Scientist: The target is the DNA mismatch repair protein MutS from a Marinimicrobia bacterium.

Target sequence: MEEPVELPIDGILDLHSFNPREIKSLISDYIEECVGRNITRIRIIHGKGTGILRRKVHAILRKNRFVESFRVAYDDSSATGATIVNLVNREGDR

Starting binder: MSELLRRAYEENYRIIDRFLDLKERIENGETNDIEEAKRIADELFDAYERAQESLPEEEQDEVDDRIDPHLTDVIEFVHKLEAQ

The predicted pose of the binder on its target:
């Protein structure tokens, strides 16, 4: 048993129980933690509902310097309810 | 202040005012038009995104500081309505 938790810290950020006023710092802090742990692909779960939370998430991602790219996830039961984010990796080695 | 920034504020605050008016009417029981609240929310994000796409970085940050609290309020209110 190597990871008893299904990797929510290792690349999954679920916003559905969030306080909207905290989302910007939450996402920024999570991304920095992931970069520091050399996690380069994360999934942010914002929900399908209104789409307006997704729009806020995307605005934050566009301004984050560690974000290489992002796209809406189409690949599971949370289709359009999540965004896949590709982060820069730590490149200290060649 | 650039003409683009002035127009961005005019667009965003006009929509914010419409949202606040509808919110008050919903809270007072005068209407329950959740779909209109969602439409206004989308209009505000559209205006915000247009500002971010057209403004230089310094002015983008200024818009963020002024408009982000309203975007947050809109998210909260619409989510509250959907939970009812």
């Amino acid at each position: 048993m190597e990871e008893p938790v299904e990797l929510p810290i290792d690349g999954i950020l679920d916003l559905h129980s969030f306080n909207p006023r905290e989302i910007k710092s939450l996402i920024s802090d999570y991304i920095e933690e992931c970069v520091g742990r050399n996690i380069t692909r994360i999934r942010i779960i914002h929900g399908k509902g209104t789409g307006i939370l997704r729009r806020k998430v995307h605005a934050i991602l566009r301004k984050n310097r560690f974000v290489e790219s992002f796209r809406v996830a189409y690949d599971d039961s949370s289709a359009t309810g999540a965004t896949i984010v590709n982060l820069v990796n730590r490149e200290g080695d060649r | 202040m650039s003409e683009l920034l002035r127009r961005a504020y005019e667009e965003n605050y006009r929509i914010i005012d419409r949202f606040l008016d509808l919110k008050e009417r919903i809270e007072n029981g005068e209407t329950n038009d959740i779909e209109e609240a969602k439409r206004i929310a989308d209009e505000l994000f559209d205006a915000y995104e247009r500002a971010q796409e057209s403004l230089p970085e310094e002015e983008q940050d200024e818009v963020d500081d002024r408009i982000d609290p309203h975007l947050t309020d809109v998210i909260e209110f619409v989510h509250k309505l959907e939970a009812q």

Colleague: All structures and binding effects here come from computation, not measurement.

Scientist: The first trial is D42H. Binder D42 makes a salt bridge and a backbone hydrogen bond with target R55. Is the interaction likely to be reinforced?

Colleague: Yes, likely reinforced, so this becomes the incumbent. H42 still hydrogen-bonds to R55, and adds contact with target I52 and a hydrogen bond to the T50 backbone. Binder K38 also gains contact with T50. A ring that offers both surface and polar atoms seems to outweigh the lost charge.

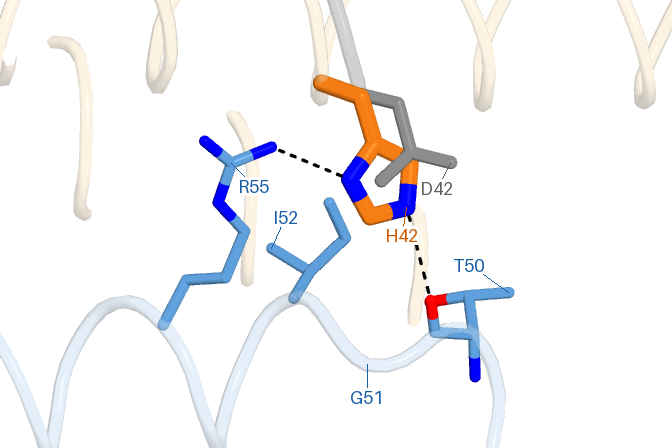
D42H beside target T50, G51, I52 and R55, with the old side chain gray, the new one orange and target residues blue. Throughout, dashed lines are the polar contacts of just the one model drawn; the text goes by what most predictions agree on, which may be fewer bonds.

Scientist: In the binder, F45 lies against target I52, R55 and K56, D73 pairs with R21, and I75 touches P20, I52 and K56. Is F45L/D73N/I75F a stronger binder than the incumbent?

Colleague: No, it is predicted to be far weaker, with no dependable docking. Reshaping both hydrophobic side chains may spoil the fit around I52, but a charge disappears too.

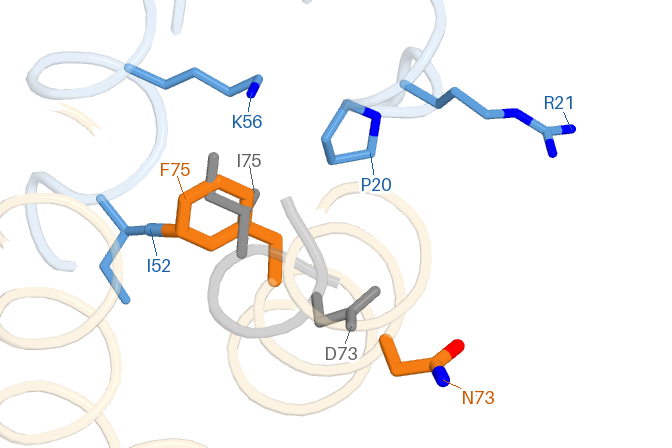
I75F and D73N with target P20, R21, I52 and K56.

Scientist: Judge K38Q/Y48F/D61E. K38 touches target T50, Y48 grazes A59, and D61 bridges to K63. Does binding drop?

Colleague: Yes, predicted binding drops. Q38 keeps T50, but F48 and E61 make no lasting contact, and binder D64 also lets go of target K63. Losing that lysine's acidic partners may be the cost.

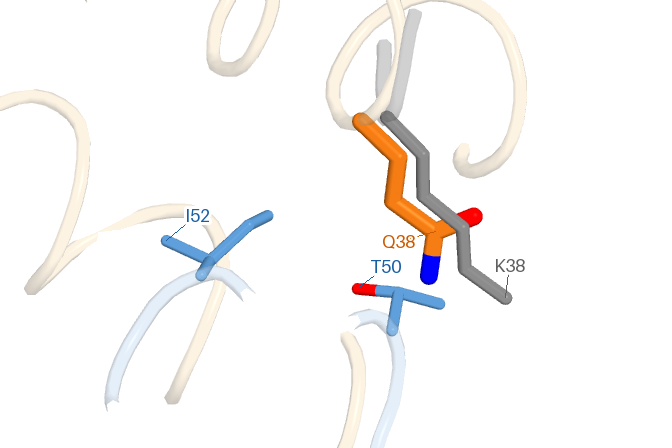
K38Q with target T50 and I52.

Scientist: I'm thinking about E49K/Q60V/D73Q. E49 and D73 form salt bridges with target R55 and R21, and Q60 brushes K63. Worth it?

Colleague: Probably not; binding is predicted to fall steeply, and the binder's placement becomes uncertain. A lysine facing R55 would plausibly repel it, though the swaps can't be separated.

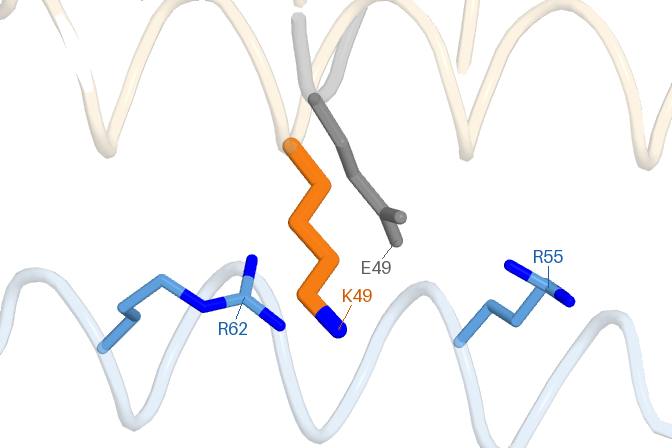
E49K with target R55 and R62.

Scientist: Is F45M/D64P/E82K an improvement? F45 covers target I52, R55 and K56, D64 pairs with K63, and E82 hydrogen-bonds to the T50 backbone.

Colleague: No, the prediction is a big step backward, without a credible complex. Proline could disrupt the binder's third helix, and the lost ring or reversed charge might add to the damage.

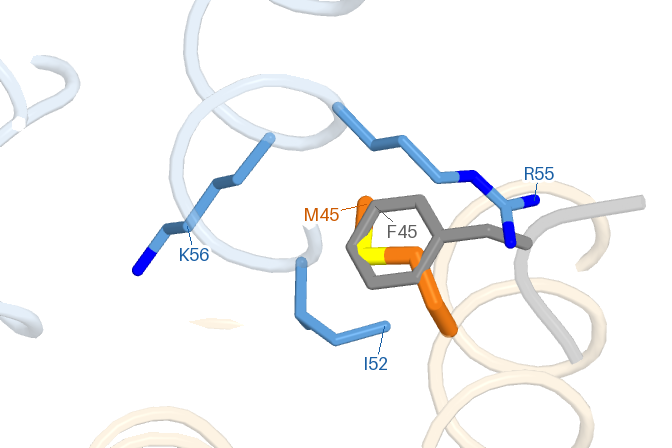
F45M with target I52, R55 and K56.

Scientist: Does D46K/E49Q/V78I improve recognition? D46 and E49 both form salt bridges with target R55, while V78 just reaches T50.

Colleague: No, predicted recognition worsens sharply, and no clear binding mode emerges. R55 loses its acidic partners and faces a positive charge instead, which probably matters most.

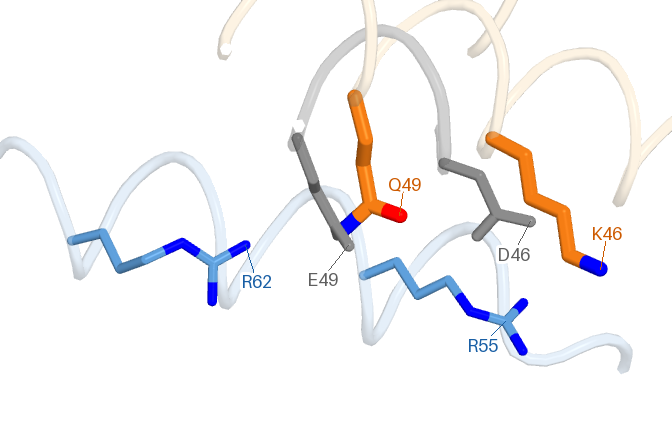
E49Q and D46K with target R55 and R62.

Scientist: Is E49V alone, replacing that glutamate paired with target R55, likely to reinforce the interaction?

Colleague: No, it is likely badly undermined, again without reliable docking. This isolates position 49. Valine is short and uncharged, so the glutamate's reach and charge appear central, and their loss could account for the earlier variants that changed it.

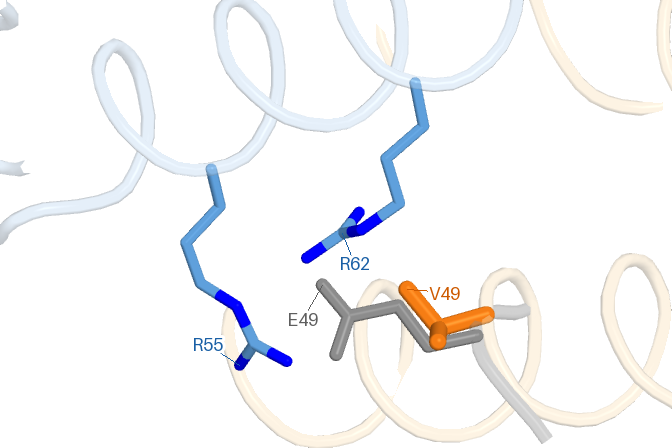
E49V with target R55 and R62.

Scientist: Is F45Y/E49H/E82I stronger than the incumbent? The old residues contact target I52, R55 and K56 from position 45, R55 from 49, and T50 from 82.

Colleague: No, far weaker in the prediction, with no trustworthy placement. Losing E49 could be enough, so this says little about tyrosine or isoleucine.

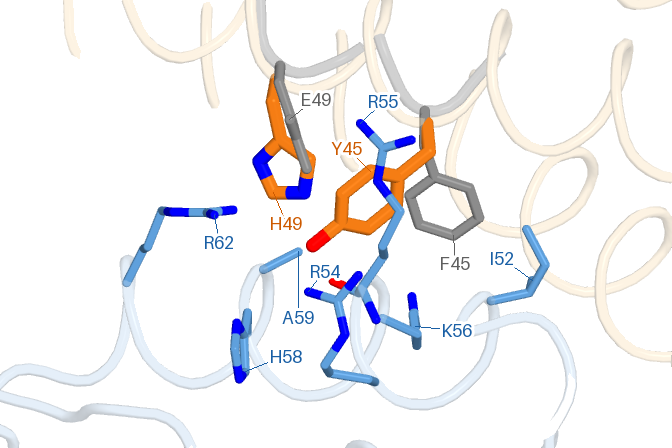
F45Y and E49H laid onto the earlier design's pose, with target I52, R55, K56 and nearby residues.

Scientist: Judge D61P/T72S/E76K. D61 pairs with target K63, T72 rests on P20 and R21, and E76 touches P20 and bridges to R21. Does binding drop?

Colleague: Yes, a large drop is predicted. S72 gains hydrogen bonds to target K56 and the P20 backbone, but P61 loses K63, and K76 only skims N19 and P20. A proline in the helix and a positive charge near R21 are both plausible causes.

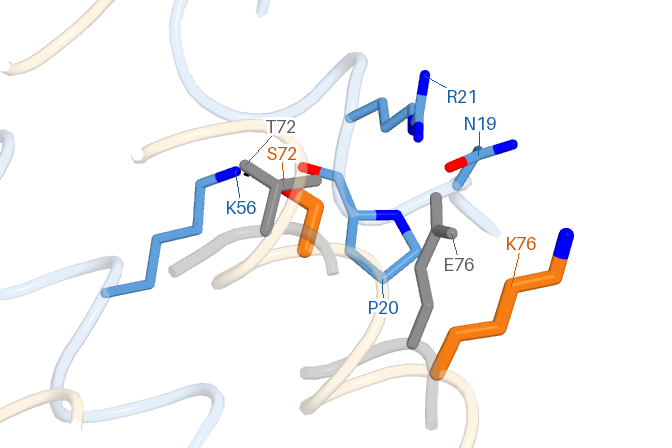
T72S and E76K with target N19, P20, R21 and K56.

Scientist: What about D46Y/E49Q/D68N? D46 and E49 pair with target R55, and D68 with K56. Worth it?

Colleague: Probably not; predicted binding falls a long way, and the docking is unresolved. Neutral side chains can hydrogen-bond, but presumably can't replace the attraction of acids to this basic helix.

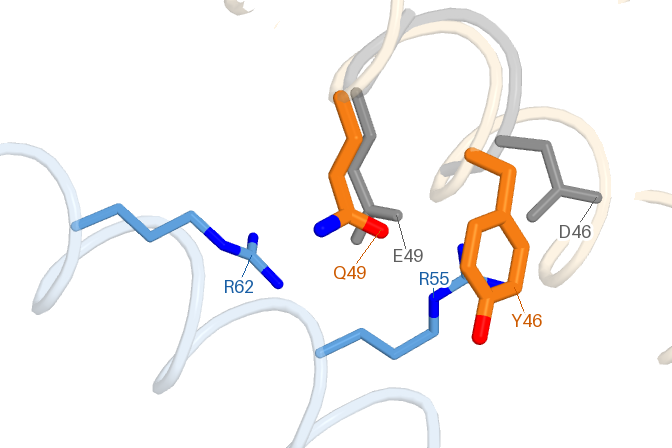
D46Y and E49Q laid onto the earlier design's pose, with target R55 and R62.

Scientist: Is R66E/T72N/H79Q an improvement? R66 has no stable target contact, T72 lies against target P20 and R21, and H79 against L53.

Colleague: Yes, a predicted improvement, and all three swaps carry forward. N72 keeps those contacts and adds a hydrogen bond to target K56. Q79 only grazes P20 and L53, and E66 makes no steady contact. The new bond may help, as may extra negative charge, but neither is isolated, and serine made a K56 bond in a variant that fared poorly.

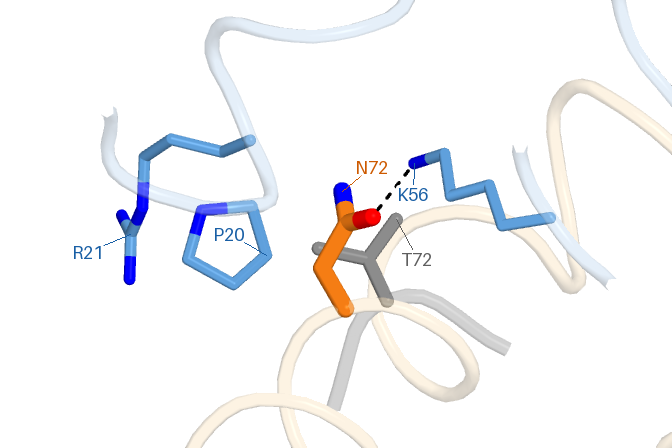
T72N with target P20, R21 and K56.

Scientist: Does F77L improve recognition? F77 has no regular contact with the target.

Colleague: No; predicted recognition is essentially unaffected, so the incumbent stays. L77 is also off the interface, and the shifts nearby, such as binder V78 moving from target T50 to I52, seem to matter little.

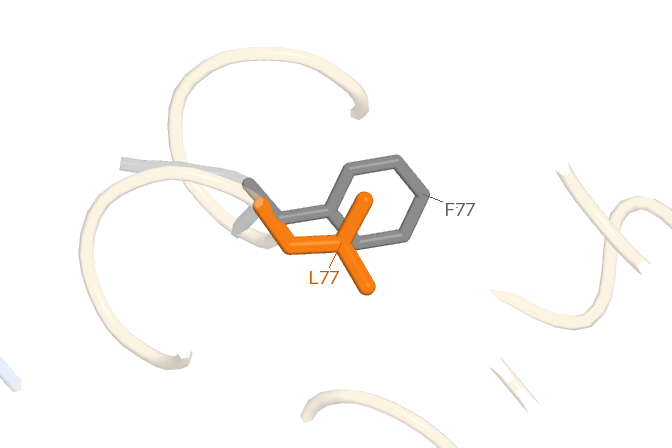
F77L, with no target residue close enough to draw.

Scientist: E76 forms a salt bridge with target R21. Is E76D likely to reinforce the interaction?

Colleague: No, it is likely left as is, and E76 stays. The shorter aspartate loses the bridge and only brushes target P20, which suggests this pairing is dispensable, at least while the charge remains.

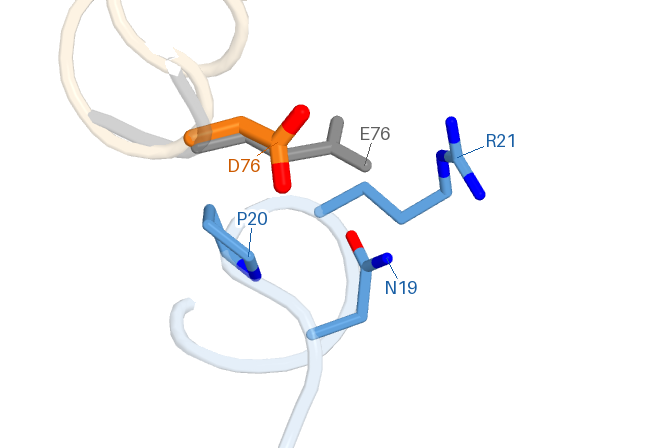
E76D with target N19, P20 and R21.

Scientist: Is K38D/D61E/E82P stronger? K38 touches target T50, D61 bridges to K63, and E82 hydrogen-bonds to T50's side chain and backbone.

Colleague: No, it is predicted to be about equivalent and isn't kept. D38 gains a hydrogen bond to T50, while P82 loses contact and E61 scarcely reaches K63. Either the gain offsets the losses or these peripheral contacts count for little.

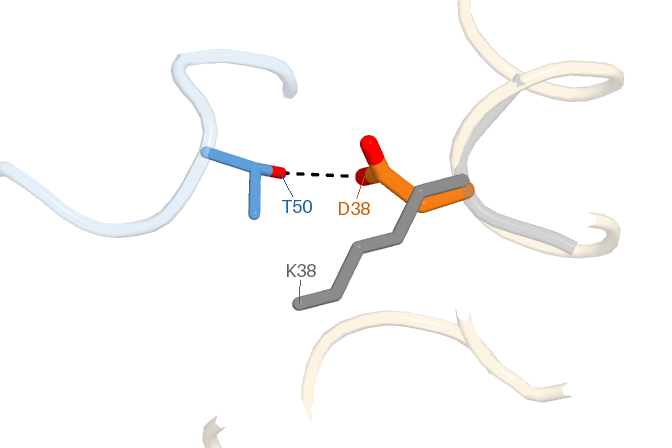
K38D with target T50.

Scientist: Judge F45N, which replaces the ring lying across target I52, R55 and K56. Does binding drop?

Colleague: Yes, it drops in the prediction. The binder shifts, N45 touches target G51 instead, and binder A41 and H42 leave I52 for T50. A small polar side chain probably can't cover I52 and the greasy stems of R55 and K56, so the ring appears to hold the binder in register.

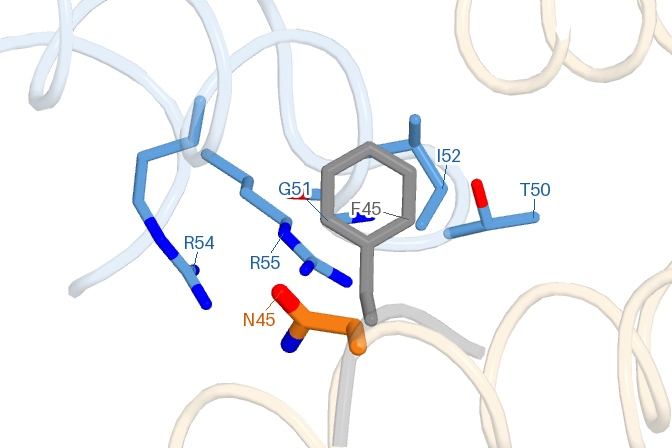
F45N with the old binder laid onto the new pose, beside target T50, G51, I52, R54 and R55.

Scientist: I'm thinking about F45M/D61T/V74M. F45 spans that same patch, D61 pairs with target K63, and V74 brushes I52. Worth it?

Colleague: Probably not; a steep fall is predicted. M45 retains only target R55, and neither T61 nor M74 holds a contact. Flexible methionine seems a poor substitute for a flat ring, though the other swaps may share the blame.

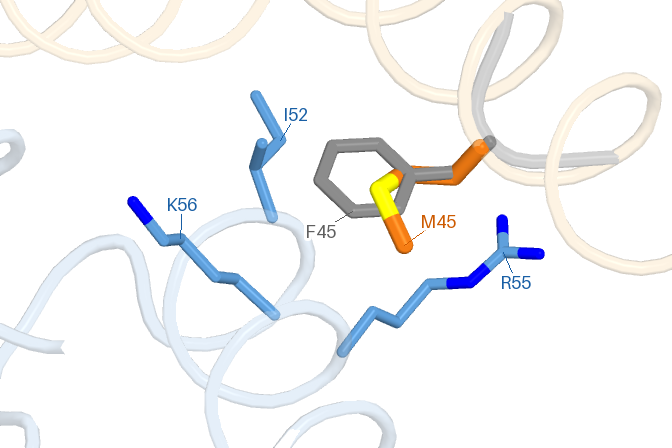
F45M with target I52, R55 and K56.

Scientist: Is V63F an improvement? Binder V63 has no lasting contact with the target.

Colleague: No, it's predicted to be on par, and isn't adopted. F63 makes no steady contact either, so the extra bulk apparently offers the target nothing.

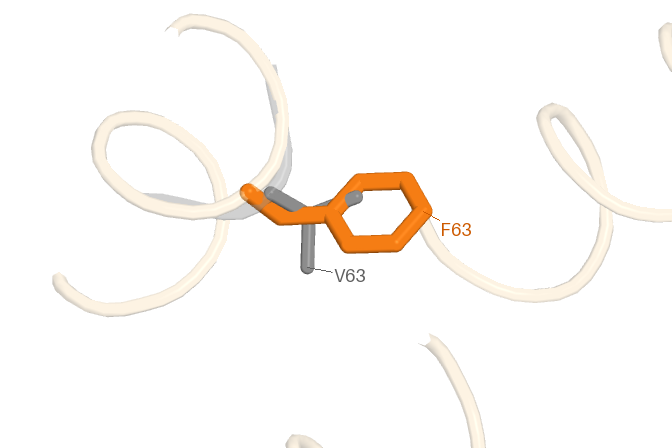
V63F, with no target residue near enough to draw.

Scientist: Does E49P/D61S/E82D improve recognition? E49 pairs with target R55, D61 with K63, and E82 hydrogen-bonds to T50.

Colleague: No, modelled recognition is far worse, with no convincing binding position. Removing E49 probably suffices, and proline may also distort the binder's second helix.

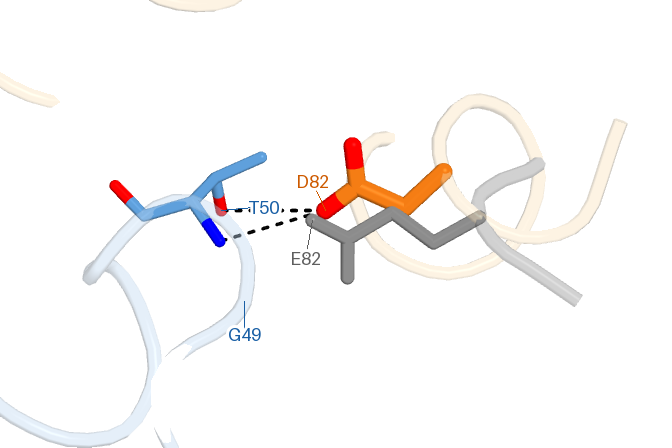
E82D with target G49 and T50.

Scientist: Is Y9F/Q52M/V63F likely to reinforce the interaction? Y9 and V63 sit off the interface, and Q52 grazes target K63.

Colleague: Yes, likely reinforced, and all three swaps are kept. M52 settles against target K63, plausibly along its hydrocarbon stem, while F9 and F63 make no steady contact. V63F alone changed little, which points toward Q52M, but Y9F or a combined effect can't be excluded.

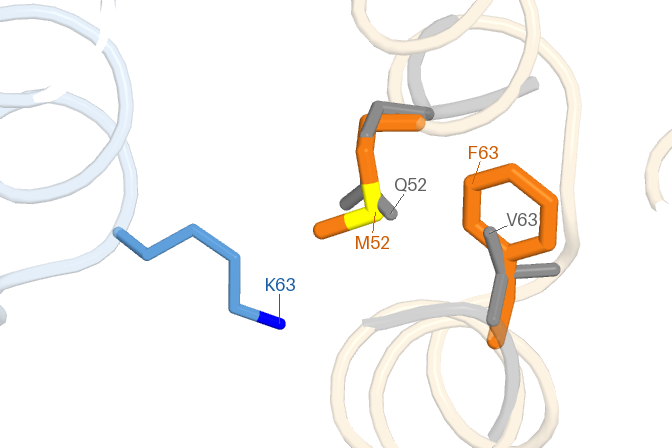
Q52M and V63F with target K63.

Scientist: Which design is best overall, and what does this target want?

Colleague: That last variant, carrying Y9F/D42H/Q52M/V63F/R66E/T72N/H79Q. It is predicted to bind far better than the start, with a confidently modelled interface.

Final binder: MSELLRRAFEENYRIIDRFLDLKERIENGETNDIEEAKRIAHELFDAYERAMESLPEEEQDEFDDEIDPHLNDVIEFVQKLEAQ

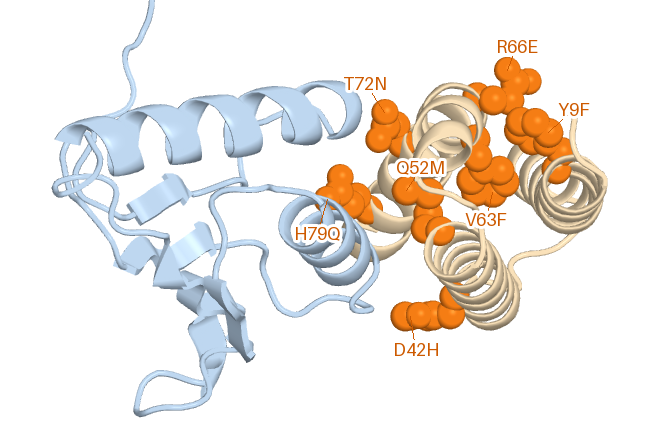
The whole final complex, with the target pale blue, the binder pale orange and side chains that differ from the start as orange spheres.

Colleague: The predictions favor a hydrophobic center surrounded by acids. Binder F45 supplies an aromatic ring over target I52, R55 and K56, with A41 and I75 also covering I52. Glutamate at 49, paired with target R55, looks essential, since every variant lacking it fared far worse. Histidine at 42 links that arginine to the target's T50 loop.

With less direct evidence, they favor acids at binder 46, 61, 64 and 68 facing target R55, K63, K24 and K56, asparagine at 72 for K56, and methionine at 52 against K63. Binder positions 63, 76 and 77 tolerate the single swaps tried.

They argue against removing the acid at 49 or the ring at 45. Lysines facing the target's arginines and prolines in mid-helix also look unwise, though those appeared only alongside other swaps.